# Side-chain swaps in a minibinder against molybdenum cofactor biosynthesis protein B

## The starting design

The starting design was an 82-residue helical minibinder set against molybdenum cofactor biosynthesis protein B from Chloroflexota. All structures and effects on binding described here were computed, and none was measured in a laboratory.

Target sequence: MAIRFAILTVSDRSFHGQREDKAGPALVEAVRDQGWQVVDQGVVPDDFAAIRAVLEAWSDREDVDIILTTGGTGFAPRDITPEATRSVIEREAPGLAEAMRAASLRITPHAMLSRAVAGIRGRTLIVNLPGSPKAAVENFAVIVPVLPHAVQLLREAPDAEQGHAHHGPDHAR

Starting binder: QSLIERLAELVEELKAAKNTRDYRVAIEAALRTVRRMARDPGGLSEEEREELDRLERELLRLYARYEREEEEEEEEEEEERR

Folding the sequences together gives this model.
Amino acid sequence: MAIRFAILTVSDRSFHGQREDKAGPALVEAVRDQGWQVVDQGVVPDDFAAIRAVLEAWSDREDVDIILTTGGTGFAPRDITPEATRSVIEREAPGLAEAMRAASLRITPHAMLSRAVAGIRGRTLIVNLPGSPKAAVENFAVIVPVLPHAVQLLREAPDAEQGHAHHGPDHAR
Amino acid sequence: QSLIERLAELVEELKAAKNTRDYRVAIEAALRTVRRMARDPGGLSEEEREELDRLERELLRLYARYEREEEEEEEEEEEERR
């Protein structure tokens, strides 16, 4: 199954050229190693409007099945990726974040500090990953086994109902 | 803080950047958002519409800068070929 990814690095330092982005390229390689495609890639600062705008634009594309973000999911003052992600998703997909956190807890107790979320906008799945290259790839590997089925289900959703409200839980925020 | 105000702050960060090579995605996404908001007439004050026009002009200038930087890199790479 040809799954199409877009990869967004969220990092003030990488955006301003103060640090080479290594997490984005590591995720590109991990996606391609599965035989899947990367159709876009970019870097934004730890900024709500920038993150929201990219997630919205990419999830509105017809050629993006999954958006992976890396960075901005911890307790740092500028970390805002989960809040930006929640502002664009229509349905939460908490099992993905739960599985990644459970796997990471077997490696380090610091996984408790992740505020990563996953959710659905239209037919696109958005998944927050940690900012370090190693952790991002490890967390991605956790969800790889279910991604073909998840994308199949999303592609079978009726077009007339794409983007419409569902009977989902009220988002407490 | 409104989305328009947040977009204005983002534009100022982009203007302060030393180059725009890695900013294409942010510039394109912000421009799309500004244009979408500007085409939806409901609920916007005249001041908000004027601010969106300003942001669009700034983003178009940033995109032109990005395109020039991309062309300069392509010319440098061609010049290094034998």

The binder's first helix lay against target Phe15, Phe48 and Ala50. Its second helix crossed a strand and a helix of the target, with binder Val25 resting on Gly42, Val54 and Trp58, and binder arginines pairing with Asp40, Glu56 and Asp60. Each subsequent design was built on, and compared with, the best so far, termed the template.

## Leu10→Arg/Ala26→Ser

Binder Leu10 rested on target Ala50, while binder Ala26 grazed Val44 and Val54. In summary, the pair was a large predicted setback. No reliable pose emerged. Both swaps put polar groups against nonpolar surface, a plausible cost, although their effects could not be separated.

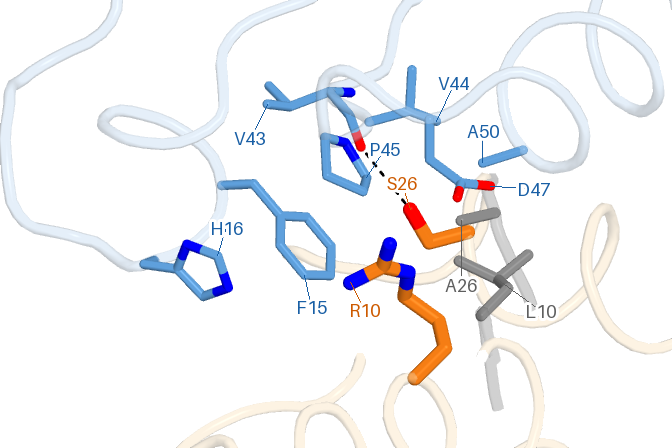
Leu10→Arg/Ala26→Ser near target Phe15, Val44 and Ala50, with old side chains in gray, new ones in orange and target residues in blue. Throughout, dashed lines are the polar contacts of just the one model drawn; the text goes by what most predictions agree on, which may be fewer bonds.

## Ala26→Tyr

The same binder alanine, in light contact with target Val44 and Val54, was next changed alone. Against the template, predicted binding was far weaker. The binder could not be placed with confidence, suggesting too little room for an aromatic ring.

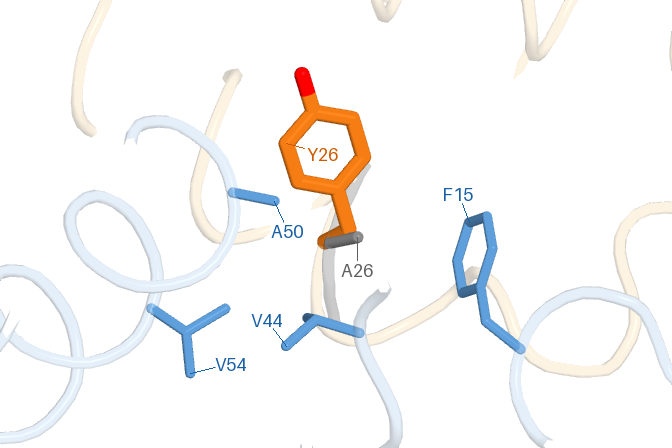
Ala26→Tyr beside target Val44, Ala50 and Val54.

## Arg24→Lys

Binder Arg24 formed a salt bridge with target Asp40. With lysine in its place, the template was predicted to remain much the better binder. The pose became uncertain even though the charge was kept, so arginine's reach or its broad, hydrogen-bonding guanidinium group probably mattered.

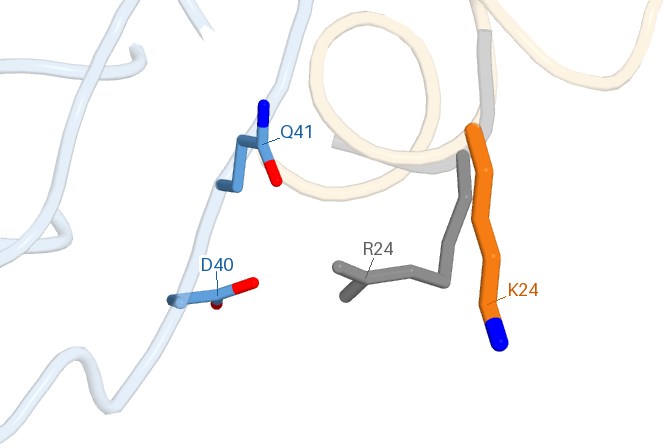
Arg24→Lys, laid onto the earlier design's pose, with target Asp40 and Gln41.

## Leu3→Glu

Binder Leu3 only brushed target Arg52. The swap tightened the binder's predicted hold, and this design became the template. Glu3 lay against target Ala49 and formed a salt bridge with Arg52, likely a better use of a charged neighbour. Among other adjustments, binder Leu10 moved from target Ala50 to Phe15, Glu13 reached His16, and Arg6 left Phe48.

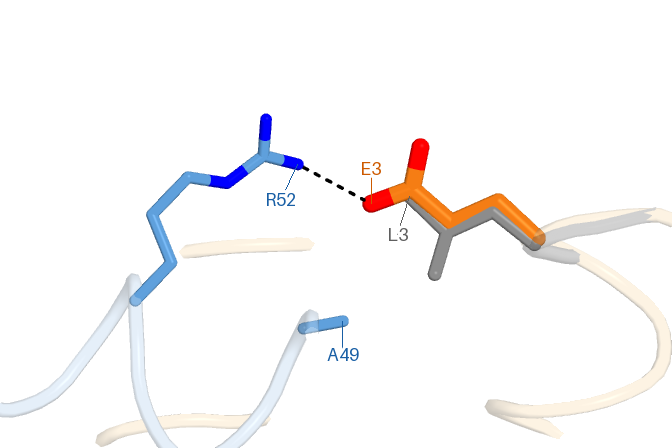
Leu3→Glu with target Ala49 and Arg52, the old binder laid onto the new pose.

## Glu13→Lys

Binder Glu13 now lay against target His16 and hydrogen-bonded to it. The charge reversal was a predicted improvement and was carried forward. Lys13 formed a salt bridge with target Asp47, which had faced the like-charged glutamate in the starting design, and this apparently outweighed the nearness of target Arg78. The pose shifted, returning binder Arg6 to Phe48 and moving Leu10 from Phe15 to Ala49, while binder Tyr23 lost its hydrogen bond to the Phe15 backbone.

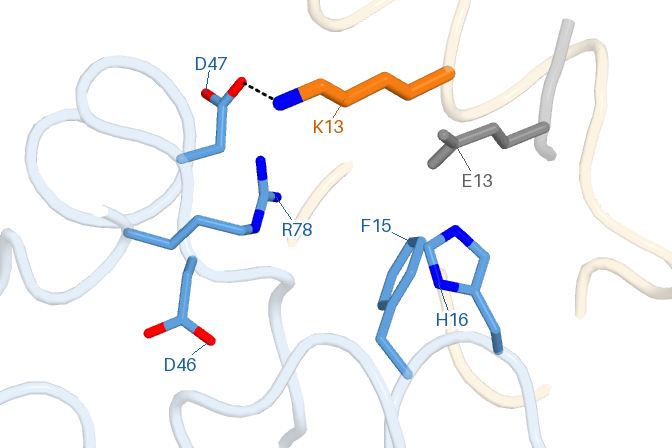
Glu13→Lys among target His16, Asp47 and Arg78.

## Leu14→Met

Binder Leu14 sat against target Phe15. Relative to the template, the methionine design was computed to bind more weakly. Met14 kept no persistent contact with the target, perhaps because its flexible chain settled against the ring less readily than branched leucine.

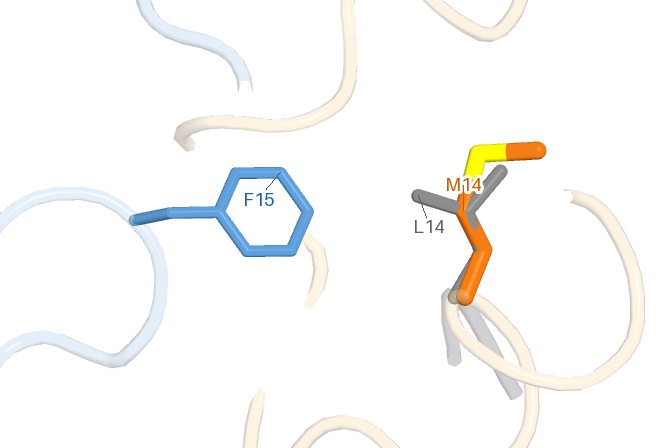
Leu14→Met next to target Phe15.

## Arg6→Trp/Ala29→Tyr

Binder Arg6 lay along target Phe48, and binder Ala29 against Ala53 and Val54. The template was predicted to outperform this design by a wide margin. No dependable pose was found. Crowding between position 29 and the target helix was a likely cause, but the tryptophan may also have contributed.

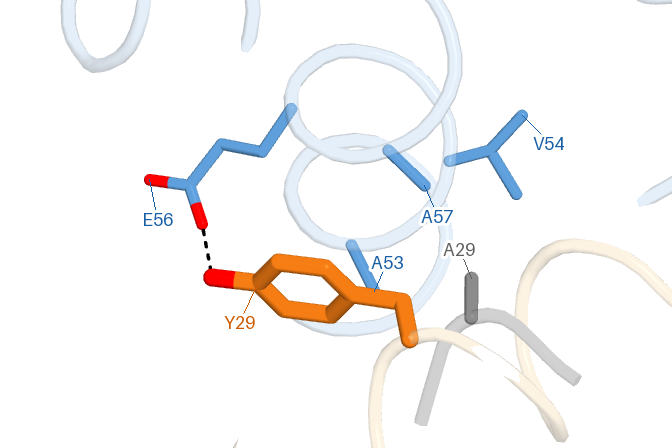
Ala29→Tyr facing target Ala53, Val54 and Ala57.

## Leu10→Phe/Arg32→Tyr

Binder Leu10 touched target Ala49 and Ala50, while binder Arg32 lay on Ala57 and formed a salt bridge with Asp60. Together the swaps loosened the modelled hold. Phe10 kept Ala50 but exchanged Ala49 for Phe15 and Pro45. Tyr32 covered target Glu56, Ala57 and Asp60, hydrogen-bonding to the last. These contacts did not clearly explain the decline or assign it to either swap.

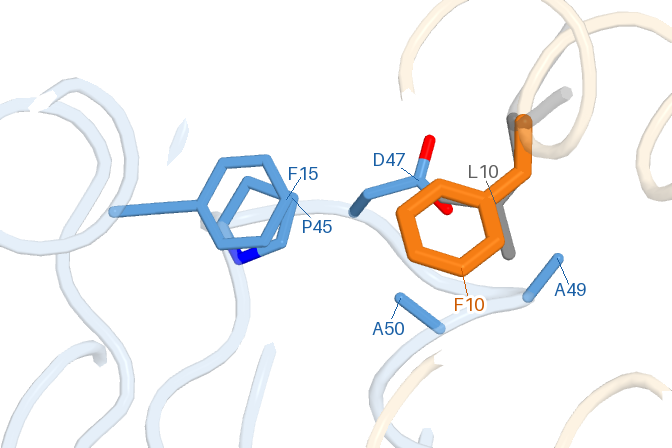
Leu10→Phe with target Phe15, Pro45, Ala49 and Ala50.

## Asp22→His/Ala29→Gly

Asp22, in a binder loop, skimmed target Phe15 and Val43, and binder Ala29 still met Ala53 and Val54. This pair amounted to a predicted improvement and became the template. His22 settled on Phe15 and Val43, while Gly29 only lightly touched Ala53 and Ala57. A ring probably suited that nonpolar patch better than a carboxylate, and glycine may have eased the approach of the helices, but neither swap was tested alone.

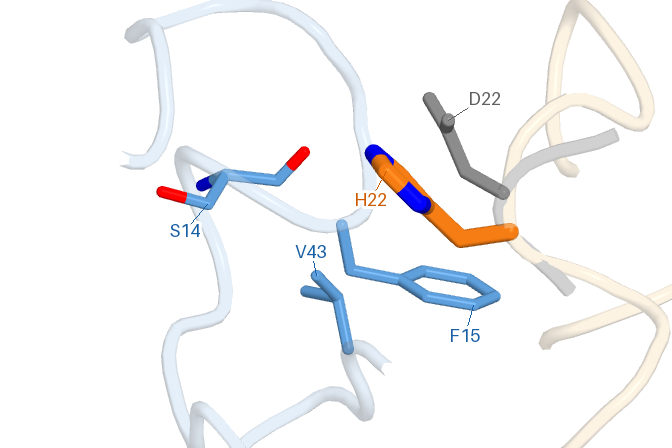
Asp22→His near target Ser14, Phe15 and Val43.

## Arg24→Phe

In this template, binder Arg24 both paired with target Asp40 and hydrogen-bonded to the Gln41 backbone. Predicted binding with phenylalanine was far weaker. The design had no well-defined pose, consistent with a ring that could supply neither polar interaction.

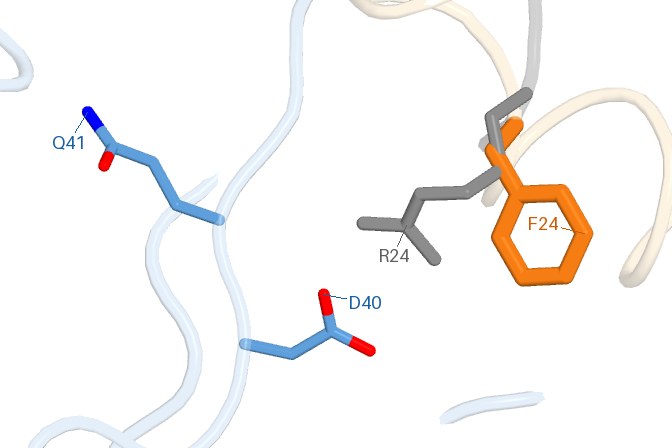
Arg24→Phe opposite target Asp40 and Gln41.

## Leu10→Phe/Arg36→Lys

Binder Leu10 contacted target Asp47, Ala49 and Ala50, and binder Arg36 formed a salt bridge with Glu56, close to Arg52. The template was expected to be the better binder by far. Phe10 again left Ala49 and reached Pro45, while Lys36 kept the salt bridge but lay near target Arg121. Phenylalanine had now appeared in both this and an earlier weaker design, which cast suspicion on it without isolating it.

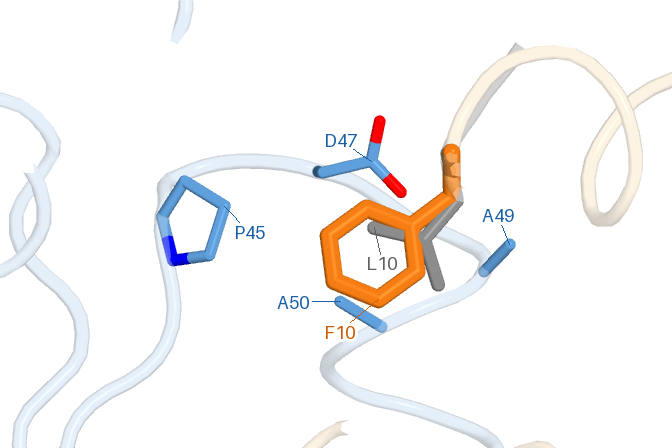
Leu10→Phe among target Pro45, Asp47, Ala49 and Ala50.

## Leu14→Tyr/His22→Ile

Binder Leu14 and His22 both leaned on target Phe15, with His22 also touching Val43. Replacing them left the predicted hold much looser. No convincing pose remained. The surface around Phe15 seemed to demand particular shapes, though either swap could have been responsible.

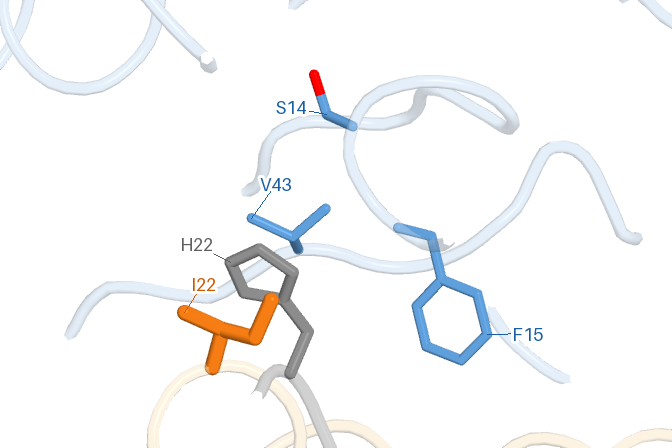
His22→Ile beside target Ser14, Phe15 and Val43.

## Leu7→Ala

Binder Leu7 made only glancing contact with target Ala49. Shortening it was a large predicted setback. Ala7 had no lasting target contact, binder Arg6 left Phe48, and Arg32 no longer packed on Asp60, although Tyr23 gained contact with Phe15. So slight a direct contact hardly explained the loss; the leucine may instead have braced the binder's own helices.

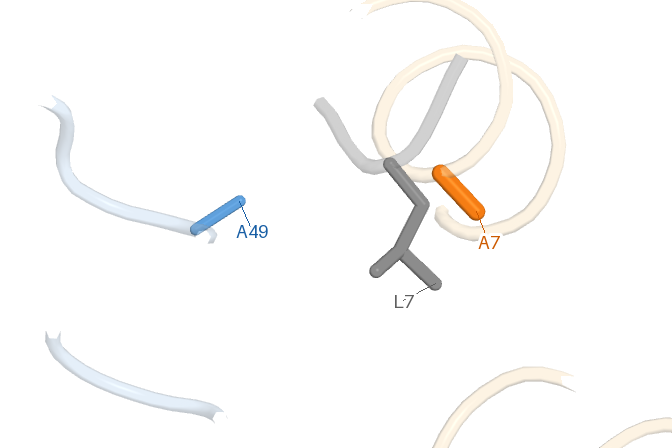
Leu7→Ala near target Ala49.

## Arg24→Gln

Binder Arg24, the partner of target Asp40 and the Gln41 backbone, was next exchanged for a neutral amide. Compared with the template, modelled binding was much weaker. The pose was again unresolved. Taken with lysine and phenylalanine, this suggested that the site needed arginine's combination of charge, length and hydrogen-bond geometry.

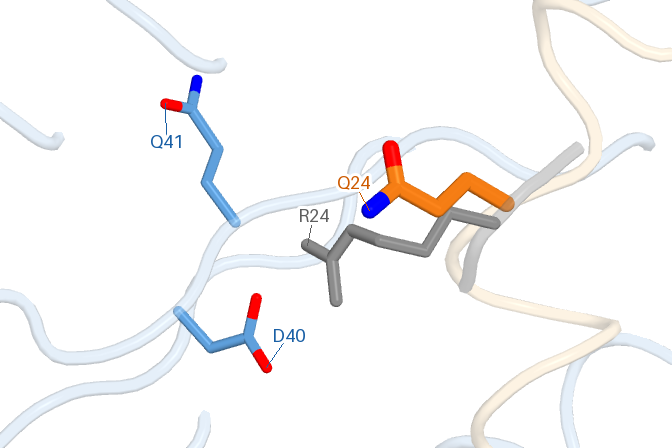
Arg24→Gln with target Asp40 and Gln41.

## Gly29→Tyr/Arg36→Asn

Binder Gly29 just reached target Ala53 and Ala57, and binder Arg36 paired with Glu56. With both replaced, the design was predicted to fall far short of the template. It could not be positioned reliably. As before, tyrosine at 29 may have wedged the helices apart, but removing the charge at 36 was an equally available explanation.

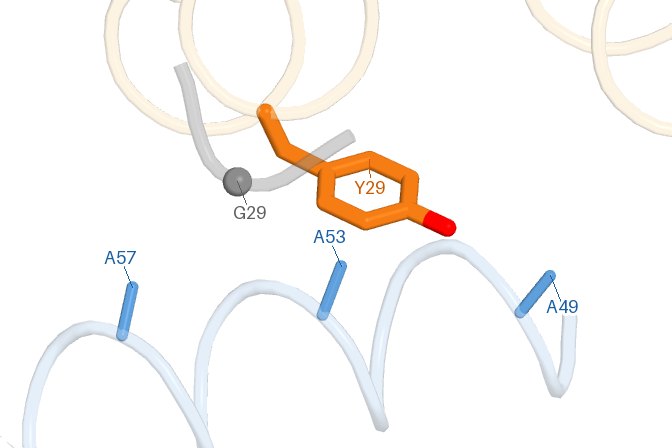
Gly29→Tyr facing target Ala49, Ala53 and Ala57.

## Arg32→Tyr/Arg39→Ala

Binder Arg32 lay on target Ala57 and paired with Asp60, whereas binder Arg39 had no regular target contact. The swaps tightened the predicted hold and were both kept. Tyr32 spread over Glu56, Ala57 and Asp60 and hydrogen-bonded to Asp60, while Ala39 stayed clear of the target. Binder Thr33 gained a hydrogen bond to Glu56 and Tyr23 met Phe15, though binder Glu28 approached the like-charged Asp40.

The ring plausibly added packing while retaining a polar link, but an indirect effect of Ala39 could not be excluded. The result also pointed to Phe10 as the likelier burden in the earlier Tyr32 design.

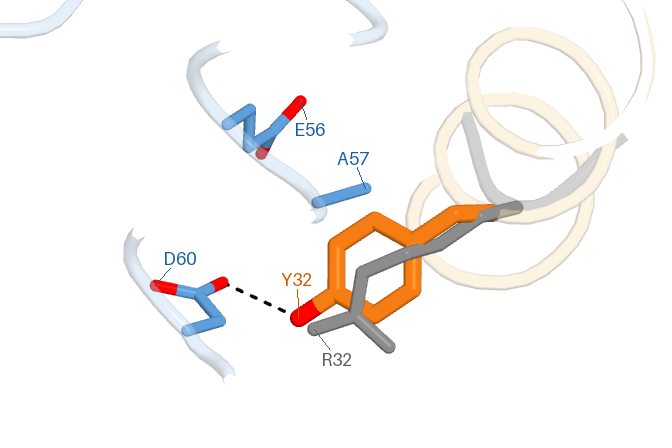
Arg32→Tyr over target Glu56, Ala57 and Asp60.

## Arg6→Ser

Binder Arg6 rested on target Phe48. Its replacement by serine represented a major predicted setback. No trustworthy pose was obtained, presumably because serine was too short to cover the ring and lacked the positive charge that can interact favorably with an aromatic face.

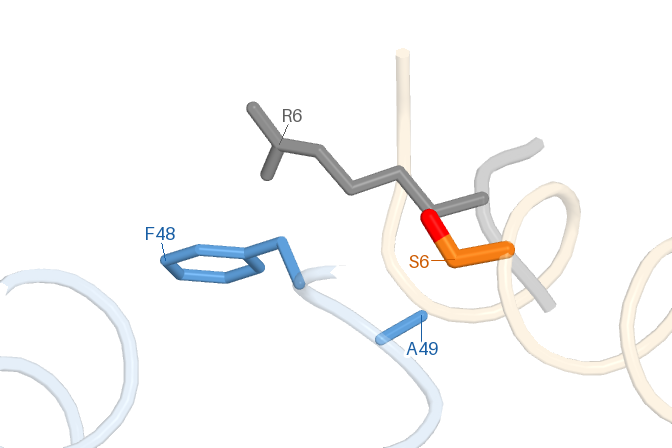
Arg6→Ser near target Phe48 and Ala49.

## Arg6→Leu/Glu78→Gly

Binder Arg6, on target Phe48, was changed together with binder Glu78, which lay in the third helix without steady target contact. Predicted binding was far weaker than the template's. Leu6 touched Phe48 and Ala49, but the pose shifted: binder Leu10 left Ala49, His22 left Phe15, and Arg24 lost its hydrogen bond to Gln41. Nonpolar contact alone may not have replaced arginine, although Gly78 could also have unsettled its helix.

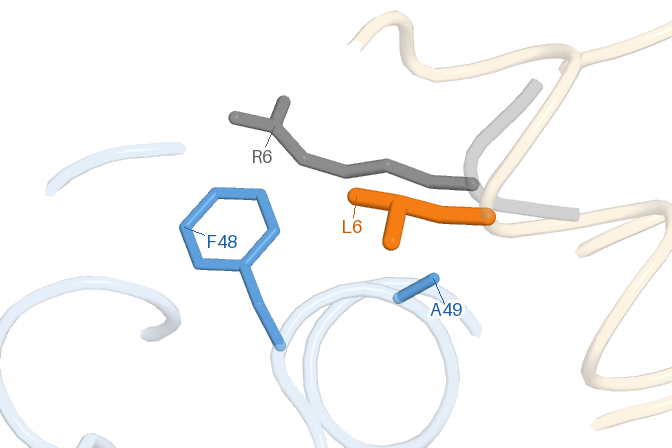
Arg6→Leu against target Phe48 and Ala49.

## The final design

The best design carried Leu3→Glu/Glu13→Lys/Asp22→His/Ala29→Gly/Arg32→Tyr/Arg39→Ala. It was predicted to bind far better than the starting design, with a confidently modelled interface in which binder His22 also hydrogen-bonded to the backbone of target Ser14.

Final binder: QSEIERLAELVEKLKAAKNTRHYRVAIEGALYTVRRMAADPGGLSEEEREELDRLERELLRLYARYEREEEEEEEEEEEERR

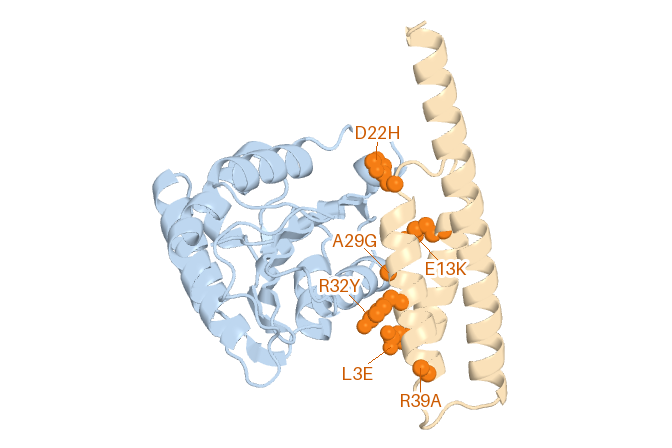
The final complex, with the target in pale blue, the binder in pale orange and side chains that differ from the start as orange spheres.

## What the target wants from a binder

The predictions favored specific partners for the target's charges: binder Glu3 for Arg52, Lys13 for Asp47, and above all Arg24 for Asp40 and the Gln41 backbone. Binder Arg36 remained the partner of Glu56, although its alternatives were tried only alongside other swaps.

On the nonpolar surface, they favored binder Arg6 over target Phe48, Leu10 on Ala49 and Ala50, and Leu14, His22 and Tyr23 around Phe15, with Leu7 retained as a probable support. Binder Val25, never varied, lay on Gly42, Val54 and Trp58. Small residues suited binder positions 26 and 29, and Tyr32 offered both a ring and a hydroxyl to the helix bearing Asp60. Support for His22, Gly29 and Tyr32 came only from paired swaps.

The predictions argued against replacing binder Arg24, even with lysine, shortening Arg6 or Leu7, exchanging Leu14 for methionine, and placing a bulky ring at 26. Less directly, they also disfavored aromatic rings at binder positions 10 and 29.